Side-chain replacements in a minibinder for a plant phosphatase domain protein

The target is a tyrosine-protein phosphatase domain-containing protein from land plants, or possibly one domain of it: MAAMVAYMSVPDAYGVVEPGVYRAKAAAAPNLPFLLHLRLRTLLYLSPDPLLPSFTAFLDKCATRFIHLGLRVWKPYATWKPVSEELIKDALEIVLDVNTHPIMVMCSSGIHQTGTVVGCLRRLQKWNLTSLLEEYRRYAGSKARYANEQFMELFDEDLVTLPKDLPAWFIDQRRMMEEEEADFRRSQESAVQQINGGSSSPLTWLEASPLGNGSSNGHVSGNAQRTDEENGEDTSKPLATVKTPTDVVNYRKFYYLRSSPLTTEDRSYKRKIIGKVE

The starting design is a 94-residue minibinder: MSREEFERRVAELLAIIEASGPGPMSDESFQRFWLAAAALVAELDDPQRVELLRILVAVDARAGPFAPARREFLYQHFDDHMDTRDFKRVVYGE

Structure prediction before any mutation:
């Protein structure tokens, strides 16, 4: 037990985004045994700078597909902005392709490009803004940047072309959103009938007549009622599943309004259990 | 990183700045510099990151190799990889 803990140093900013989708800061040599445990098919790297040589050698050895997206989209003539619509769009189209899973999403710090990709993924999953920003802030702490939060808020979901083969957790969320919308519509229809039956002129919400009224009501409460249908990558992790404090943070309870499994406290706790504090 | 290797790597970084000549670096020189600097930051421990930042702040003050947007990008990278209190102390004198 103790010897195994001593071998597995978890990379900074590590978290489980969804079944088969992980995030972290770019790894160093002490983290490599932990990454081997995840049996990654794909490493998606969002920063233009190179990985450490030990990490590059590790990826070559493990036959993990390395996609250096940060370098591919880098425009050295521009304003040197590390987050762009092109980066986020391309990253999401890769992450949402189930054939890339298990996939690790990384950047140099593990906070900003990674956090923005995850936040925009949460937009596609129809998370409310507060929840997805709380997830970003949990990893970023005092380093949170308003520009990244604004990017997530204003992100145009129509930029993303959904891959042919989507993860089950994404498909399940869409099905649940349709069911919640249908339930809300039936509840609103019942309330209208009750008002009409009790009064000849139910004027409580005159905007209830326009279809836009449903939009102004937000339907936001529906997200909180979703249940986890065990996204299609199976709730059981790869055989070498790592039991960490973030894995016990109510993973199944929050599949659609998920708080980040990794906070500053969770990282510190994980490091103490694994035998390394940074 | 050993002291000898640190000094060698820092000298290599500074040589890129020197080869660019006085004043702001060209796009190509800054690209080479930044990629090398980011690689070095990833290999350093915390005290050495602080020391490297001090060196670069001093070089920036004396020679001006970094245009404002590049300076902001470079310094934010350091802040992301160190305690923000140390960053503020080095950059702002706090």
């Amino acid at each position: 037990m103790a010897a195994m803990v001593a071998y597995m140093s978890v990379p900074d900013a590590y978290g489980v985004v969804e079944p088969g989708v992980y995030r972290a800061k770019a790894a160093a040599a002490p983290n490599l045994p932990f990454l081997l445990h995840l049996r990654l098919r794909t490493l998606l790297y969002l920063s233009p700078d190179p990985l450490l040589p030990s990490f590059t050698a590790f990826l070559d050895k493990c036959a993990t597909r390395f996609i250096h997206l940060g370098l591919r989209v880098w425009k050295p003539y521009a304003t040197w902005k590390p987050v762009s619509e092109e980066l986020i769009k391309d990253a999401l189209e890769i992450v949402l392709d189930v054939n890339t899973h298990p996939i690790m999403v990384m950047c140099s710090s593990g906070i900003h490009q990674t956090g923005t990709v995850v936040g925009c993924l949460r937009r596609l999953q129809k998370w409310n803004l507060t929840s997805l920003l709380e997830e970003y802030r949990r990893y970023a702490g005092s380093k949170a940047r308003y520009a990244n939060e604004q990017f997530m808020e204003l992100f145009d979901e129509d930029l993303v072309t959904l891959p042919k083969d989507l993860p089950a957790w994404f498909i399940d969320q869409r099905r649940m959103m349709e069911e919640e919308e249908a339930d809300f519509r039936r509840s609103q229809e019942s309330a209208v009938q009750q008002i009409n039956g009790g009064s000849s002129s139910p004027l409580t919400w005159l905007e209830a007549s326009p279809l836009g009224n449903g939009s102004s009501n937000g339907h936001v409460s529906g997200n909180a009622q979703r249940t986890d249908e065990e996204n299609g990558e199976d709730t059981s992790k790869p055989l070498a599943t790592v039991k960490t404090p973030t894995d016990v943070v109510n993973y199944r309870k929050f599949y659609y309004l998920r708080s980040s499994p990794l906070t500053t406290e969770d990282r510190s706790y994980k490091r103490k259990i694994i035998g390394k504090v940074e | 990183m050993s002291r000898e290797e640190f000094e060698r790597r820092v000298a290599e970084l500074l040589a890129i700045i020197e080869a660019s000549g006085p004043g702001p670096m060209s796009d190509e020189s800054f690209q080479r510099f930044w990629l090398a600097a980011a690689a070095l930051v990833a290999e350093l421990d915390d005290p050495q990151r602080v020391e490297l930042l001090r060196i670069l702040v001093a070089v920036d003050a004396r020679a001006g190799p970094f245009a404002p947007a590049r300076r902001e990008f470079l310094y934010q990278h350091f802040d992301d990889h160190m305690d923000t209190r140390d960053f503020k102390r080095v950059v702002y004198g706090e």

The target site is mostly loops. Trp74, Trp80 and several prolines offer nonpolar surface beside the acidic Asp49, while Ser108, Ser109, His112, Lys143 and Arg145 form a polar patch. The binder meets them mainly with helices 2 and 4. Every structure and effect on binding described here comes from computation, not experiment. Each variant is made from, and compared with, the best design so far, called the template.

Variant 1. Binder Thr84, in helix 5, hydrogen-bonds to target Lys143. Would T84D be a step backward? Prediction: No, more like standing still, and the template stays. Aspartate forms a salt bridge with target Lys143 and a hydrogen bond to Ser142. However, the pose shifts and binder His81 loses contacts with target Ser108 and Ser109, which may cancel the gain.

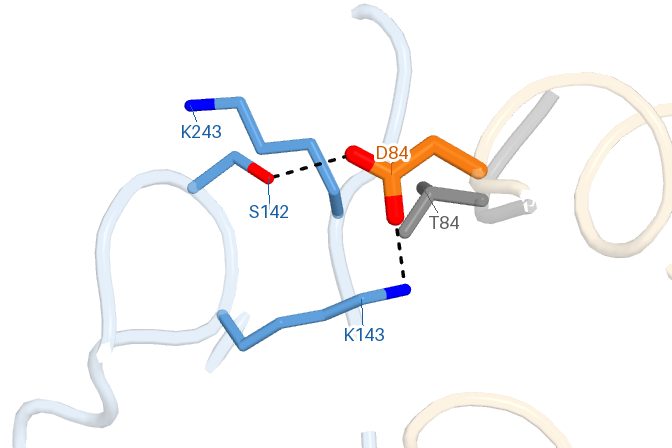
T84D near target Ser142, Lys143 and Lys243, with the old binder overlaid on the new pose, the old side chain gray, the new one orange and target residues blue. Only one of the repeated predictions is pictured each time, with dashes for its possible hydrogen bonds; some don't hold up in repeat predictions, and the text doesn't count them.

Variant 2. Binder Ala42, in helix 2, rests against target Leu52. Would the binder bind better or worse after A42S? Prediction: Neither, it should be similar, so alanine stays. Serine only grazes that leucine, suggesting that this small contact contributes little.

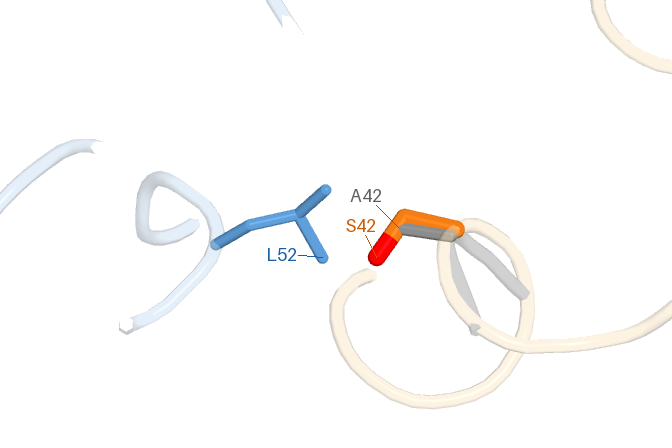
A42S beside target Leu52, with the old binder overlaid on the new pose.

Variant 3. Binder Asp79, in helix 4, holds target Lys143 through a salt bridge and a backbone hydrogen bond. Does D79Y reduce affinity? Prediction: Yes, it reduces it sharply. Tyrosine lies against target Pro261 instead, and in the shifted pose binder Asp80 loses its hydrogen bond to target His112. Removing the charge pair probably unsettles the polar patch.

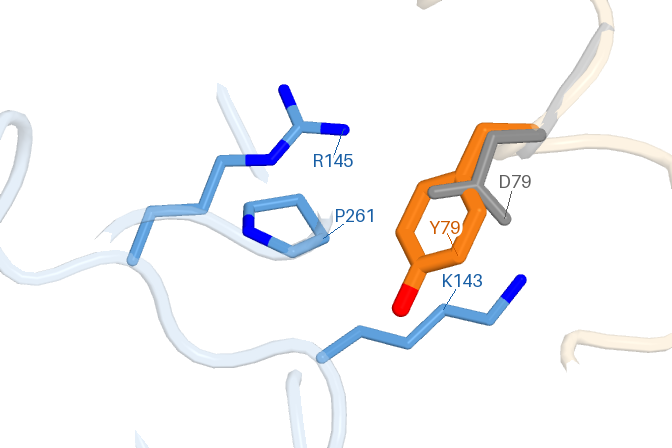
D79Y with target Lys143, Arg145 and Pro261, the old binder overlaid on the new pose.

Variant 4. Binder Ala42 offers target Leu52 just a methyl group. Is A42W good or bad for binding? Prediction: Bad. Tryptophan touches target Ala26 and Leu52 and hydrogen-bonds to Asp49, but the binder moves and its His81 no longer rests on target Ser109. Accommodating the large ring may cost more than the added contacts return.

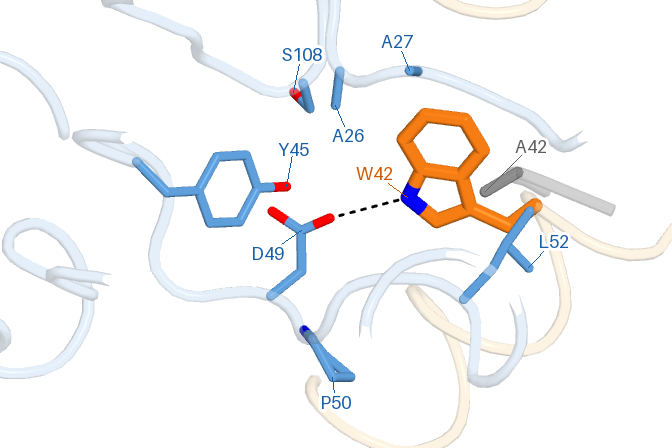
A42W among target Ala26, Ala27, Tyr45, Asp49, Pro50, Leu52 and Ser108.

Variant 5. Binder Phe73, in helix 4, sits against target Trp80 and Pro82. Which direction does binding move with F73Y? Prediction: Upward, and this variant becomes the template. Tyrosine keeps both contacts, while binder Gln31 reaches target Pro76, and binder Arg70 gains contact with target Ala78 and a hydrogen bond to the Pro76 backbone. The benefit may come from these small adjustments around a preserved aromatic ring.

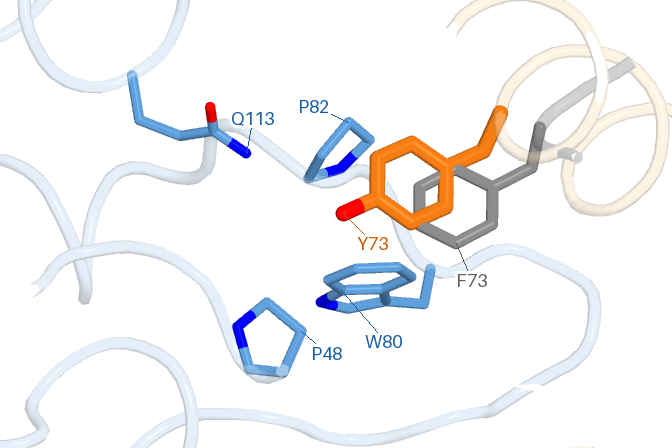
F73Y with target Pro48, Trp80, Pro82 and Gln113.

Variant 6. Binder Asp79 still pairs with target Lys143 in the new template. What happens to binding with D79F? Prediction: Binding decreases. Phenylalanine merely brushes target Arg145, the pose shifts, and binder Gln76 loses contacts with that arginine. Both aromatic replacements at position 79 give up the salt bridge, which points to a need for the negative charge.

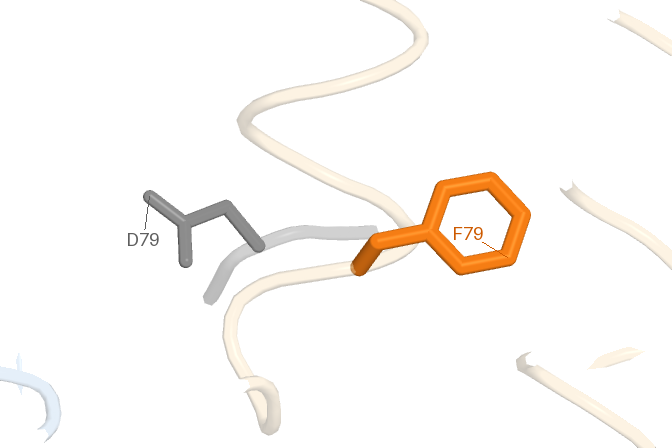
D79F, with the old binder overlaid on the new pose.

Variant 7. Binder Gln76, in helix 4, lies along target Arg145 and hydrogen-bonds to it through both side chain and backbone. Would Q76A set the binder back? Prediction: Yes, binding worsens. Alanine hardly reaches the arginine. With no other contacts changing, the loss of glutamine's length and amide is the likely cause.

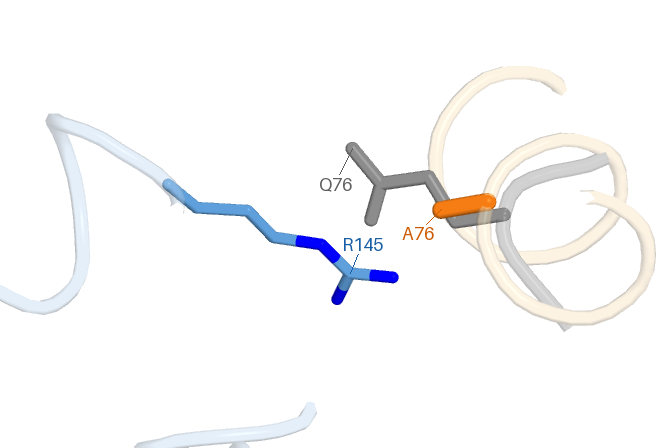
Q76A beside target Arg145.

Variant 8. Binder Ala69, in helix 4, has only glancing contact with target Ala78 and Thr79. Would binding be better or worse after A69Y? Prediction: Worse, apparently. Tyrosine only skims target Ala78. As the pose shifts, target Arg145 gains a salt bridge to binder Asp79 but loses a backbone hydrogen bond with binder Gln76. The extra bulk seems to disturb the fit without finding a surface of its own.

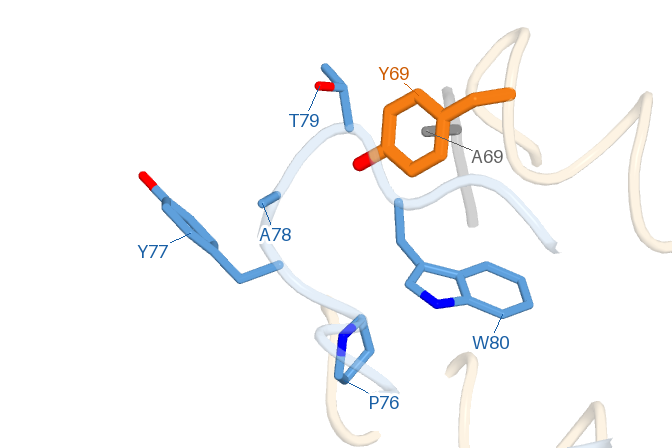
A69Y with target Pro76, Tyr77, Ala78, Thr79 and Trp80.

Variant 9. The ring of binder Tyr73 leans on target Trp80 and Pro82. Does Y73R lower affinity for the target? Prediction: Yes, by a large margin. Arginine forms a salt bridge with target Asp49 and still touches Trp80, but leaves Pro82. The pose shifts, and binder Trp34 and Leu35 both come off target Trp74. A new charge pair appears to be a poor substitute for aromatic packing here.

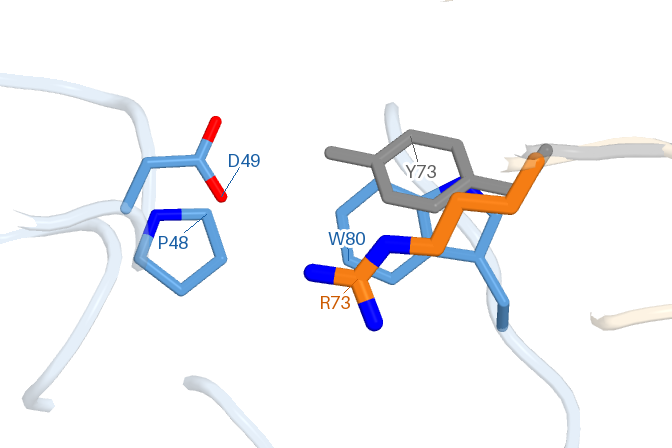
Y73R with target Pro48, Asp49 and Trp80, the old binder overlaid on the new pose.

Variant 10. Binder Arg70, in helix 4, touches target Ala78 and hydrogen-bonds to the backbone of target Pro76. Is R70K good or bad for binding? Prediction: Very good, and it joins F73Y in the template. Lysine settles against target Trp80. In the shifted pose, binder Asp27 and Phe30 also meet that tryptophan, with Asp27 forming a hydrogen bond. The slimmer lysine plausibly lets both helices close around the ring.

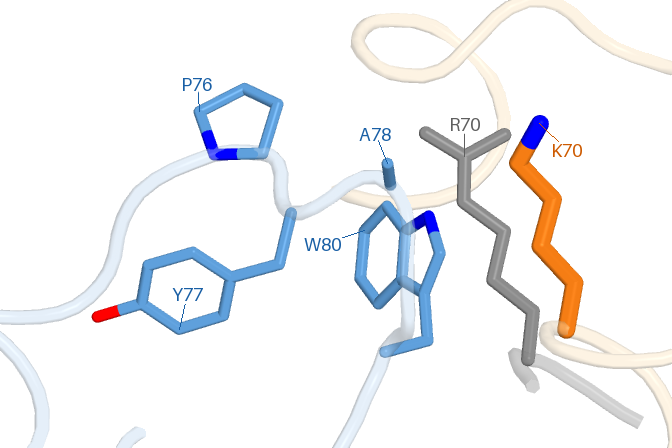
R70K with target Pro76, Tyr77, Ala78 and Trp80.

Variant 11. Binder Ala38, in helix 2, is tucked against target Asp49. Which way does binding move with A38L? Prediction: Steeply downward. Leucine still touches the aspartate, but the binder adopts a different pose. There is probably too little room for a larger side chain in the template's arrangement.

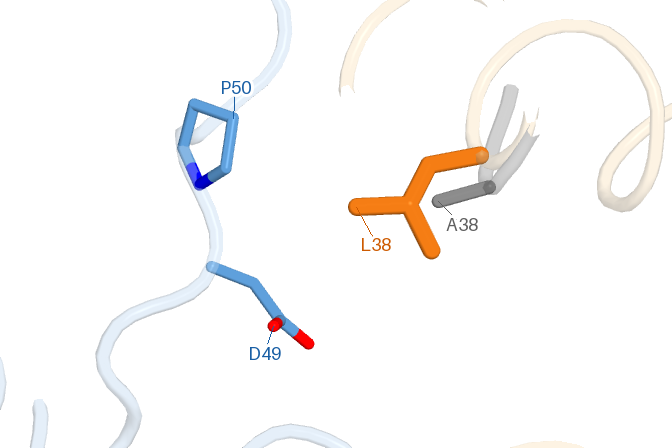
A38L with target Asp49 and Pro50, the old binder overlaid on the new pose.

Variant 12. Binder Asp80, in helix 4, touches target Ser109, hydrogen-bonds to His112 and forms a salt bridge with Arg145. What happens to binding if D80E is introduced? Prediction: Binding stays about level, and the template keeps aspartate. Glutamate retains the salt bridge and hydrogen-bonds to target Ser109 in place of His112, while binder Gln76 loses a hydrogen bond to target Arg145. Keeping the charge seems to make the extra length tolerable.

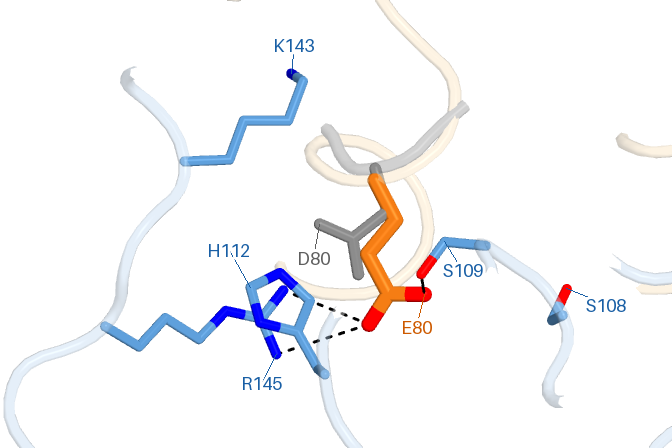
D80E among target Ser108, Ser109, His112, Lys143 and Arg145.

Variant 13. Binder Ala38 meets target Asp49 with a small nonpolar side chain. Would the polar replacement A38N be a step backward? Prediction: Yes, a big one. Asparagine keeps the contact, but the pose shifts, binder Trp34 leaves target Asp49, and binder Asp27 loses its hydrogen bond to target Trp80. Since leucine also fares badly, size is a likelier problem than polarity.

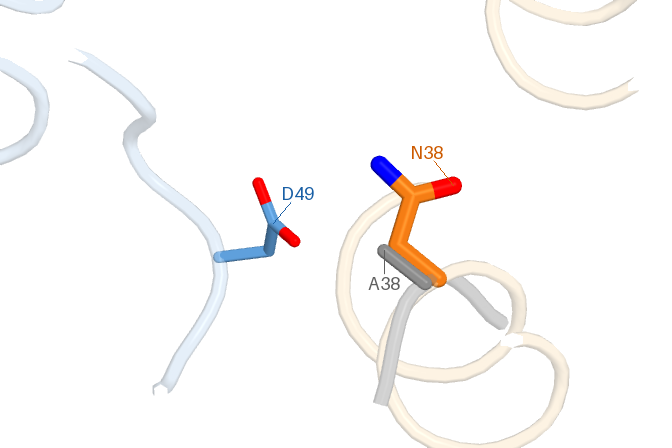
A38N beside target Asp49.

Variant 14. Binder Asp80 engages target Ser109, His112 and Arg145. Would the binder hold on better or worse after D80W? Prediction: Far worse. The variant cannot be placed reliably on the target, so its contacts offer no explanation. A bulky, uncharged ring presumably suits this polar spot poorly.

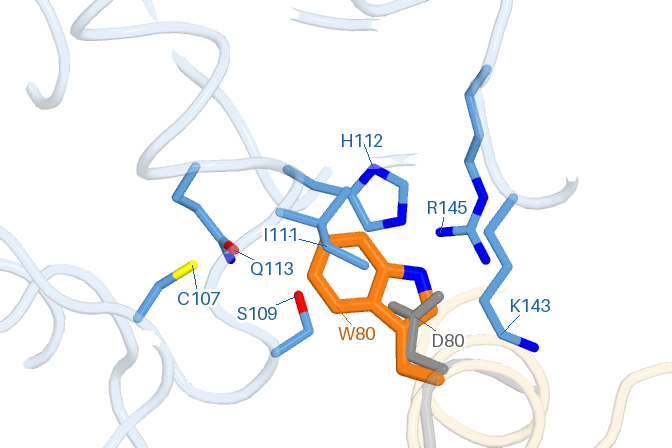
D80W overlaid on the earlier design's pose, with target Cys107, Ser109, Ile111, His112, Gln113, Lys143 and Arg145.

The best design overall carries F73Y and R70K, has a confidently modelled interface, and is predicted to bind far better than the start: MSREEFERRVAELLAIIEASGPGPMSDESFQRFWLAAAALVAELDDPQRVELLRILVAVDARAGPFAPAKREYLYQHFDDHMDTRDFKRVVYGE

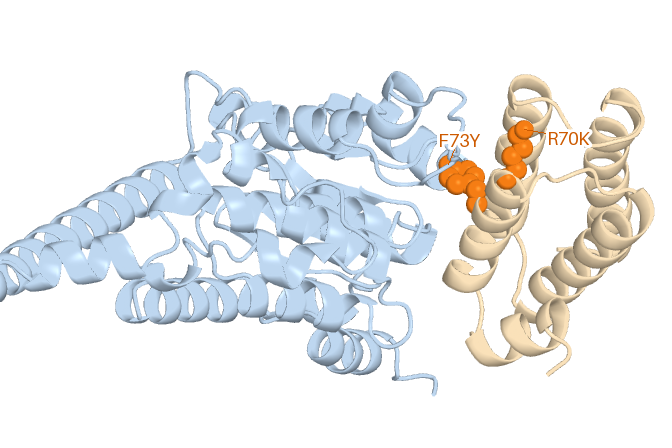
The final complex, with the target pale blue, the binder pale orange and the side chains that differ from the start as orange spheres.

Around target Trp74 and Trp80, the predictions favor close packing, with tyrosine at binder position 73 and lysine at 70. In the final model, binder Tyr73 touches both tryptophans and hydrogen-bonds to target Trp74. Binder Asp27, Phe30 and Lys70 gather around target Trp80, while binder Gln31, Trp34 and Leu35 cover target Trp74, although these helix 2 residues are untested by replacement.

At the polar patch, the predictions favor aspartate at binder position 79 for target Lys143, along with glutamine at 76 and either acidic residue at 80 for target Arg145. Binder His81 adds a hydrogen bond to target Ser108, and binder Met82 and Thr84 hydrogen-bond to target Lys143, with aspartate serving about as well at 84.

Elsewhere on the binder, they favor small side chains: alanine at 38 and 69, and alanine or serine at 42. The changes to avoid are adding bulk at those positions, swapping the acids at 79 and 80 for aromatic rings, trimming Gln76 to alanine, and trading the ring at 73 for arginine.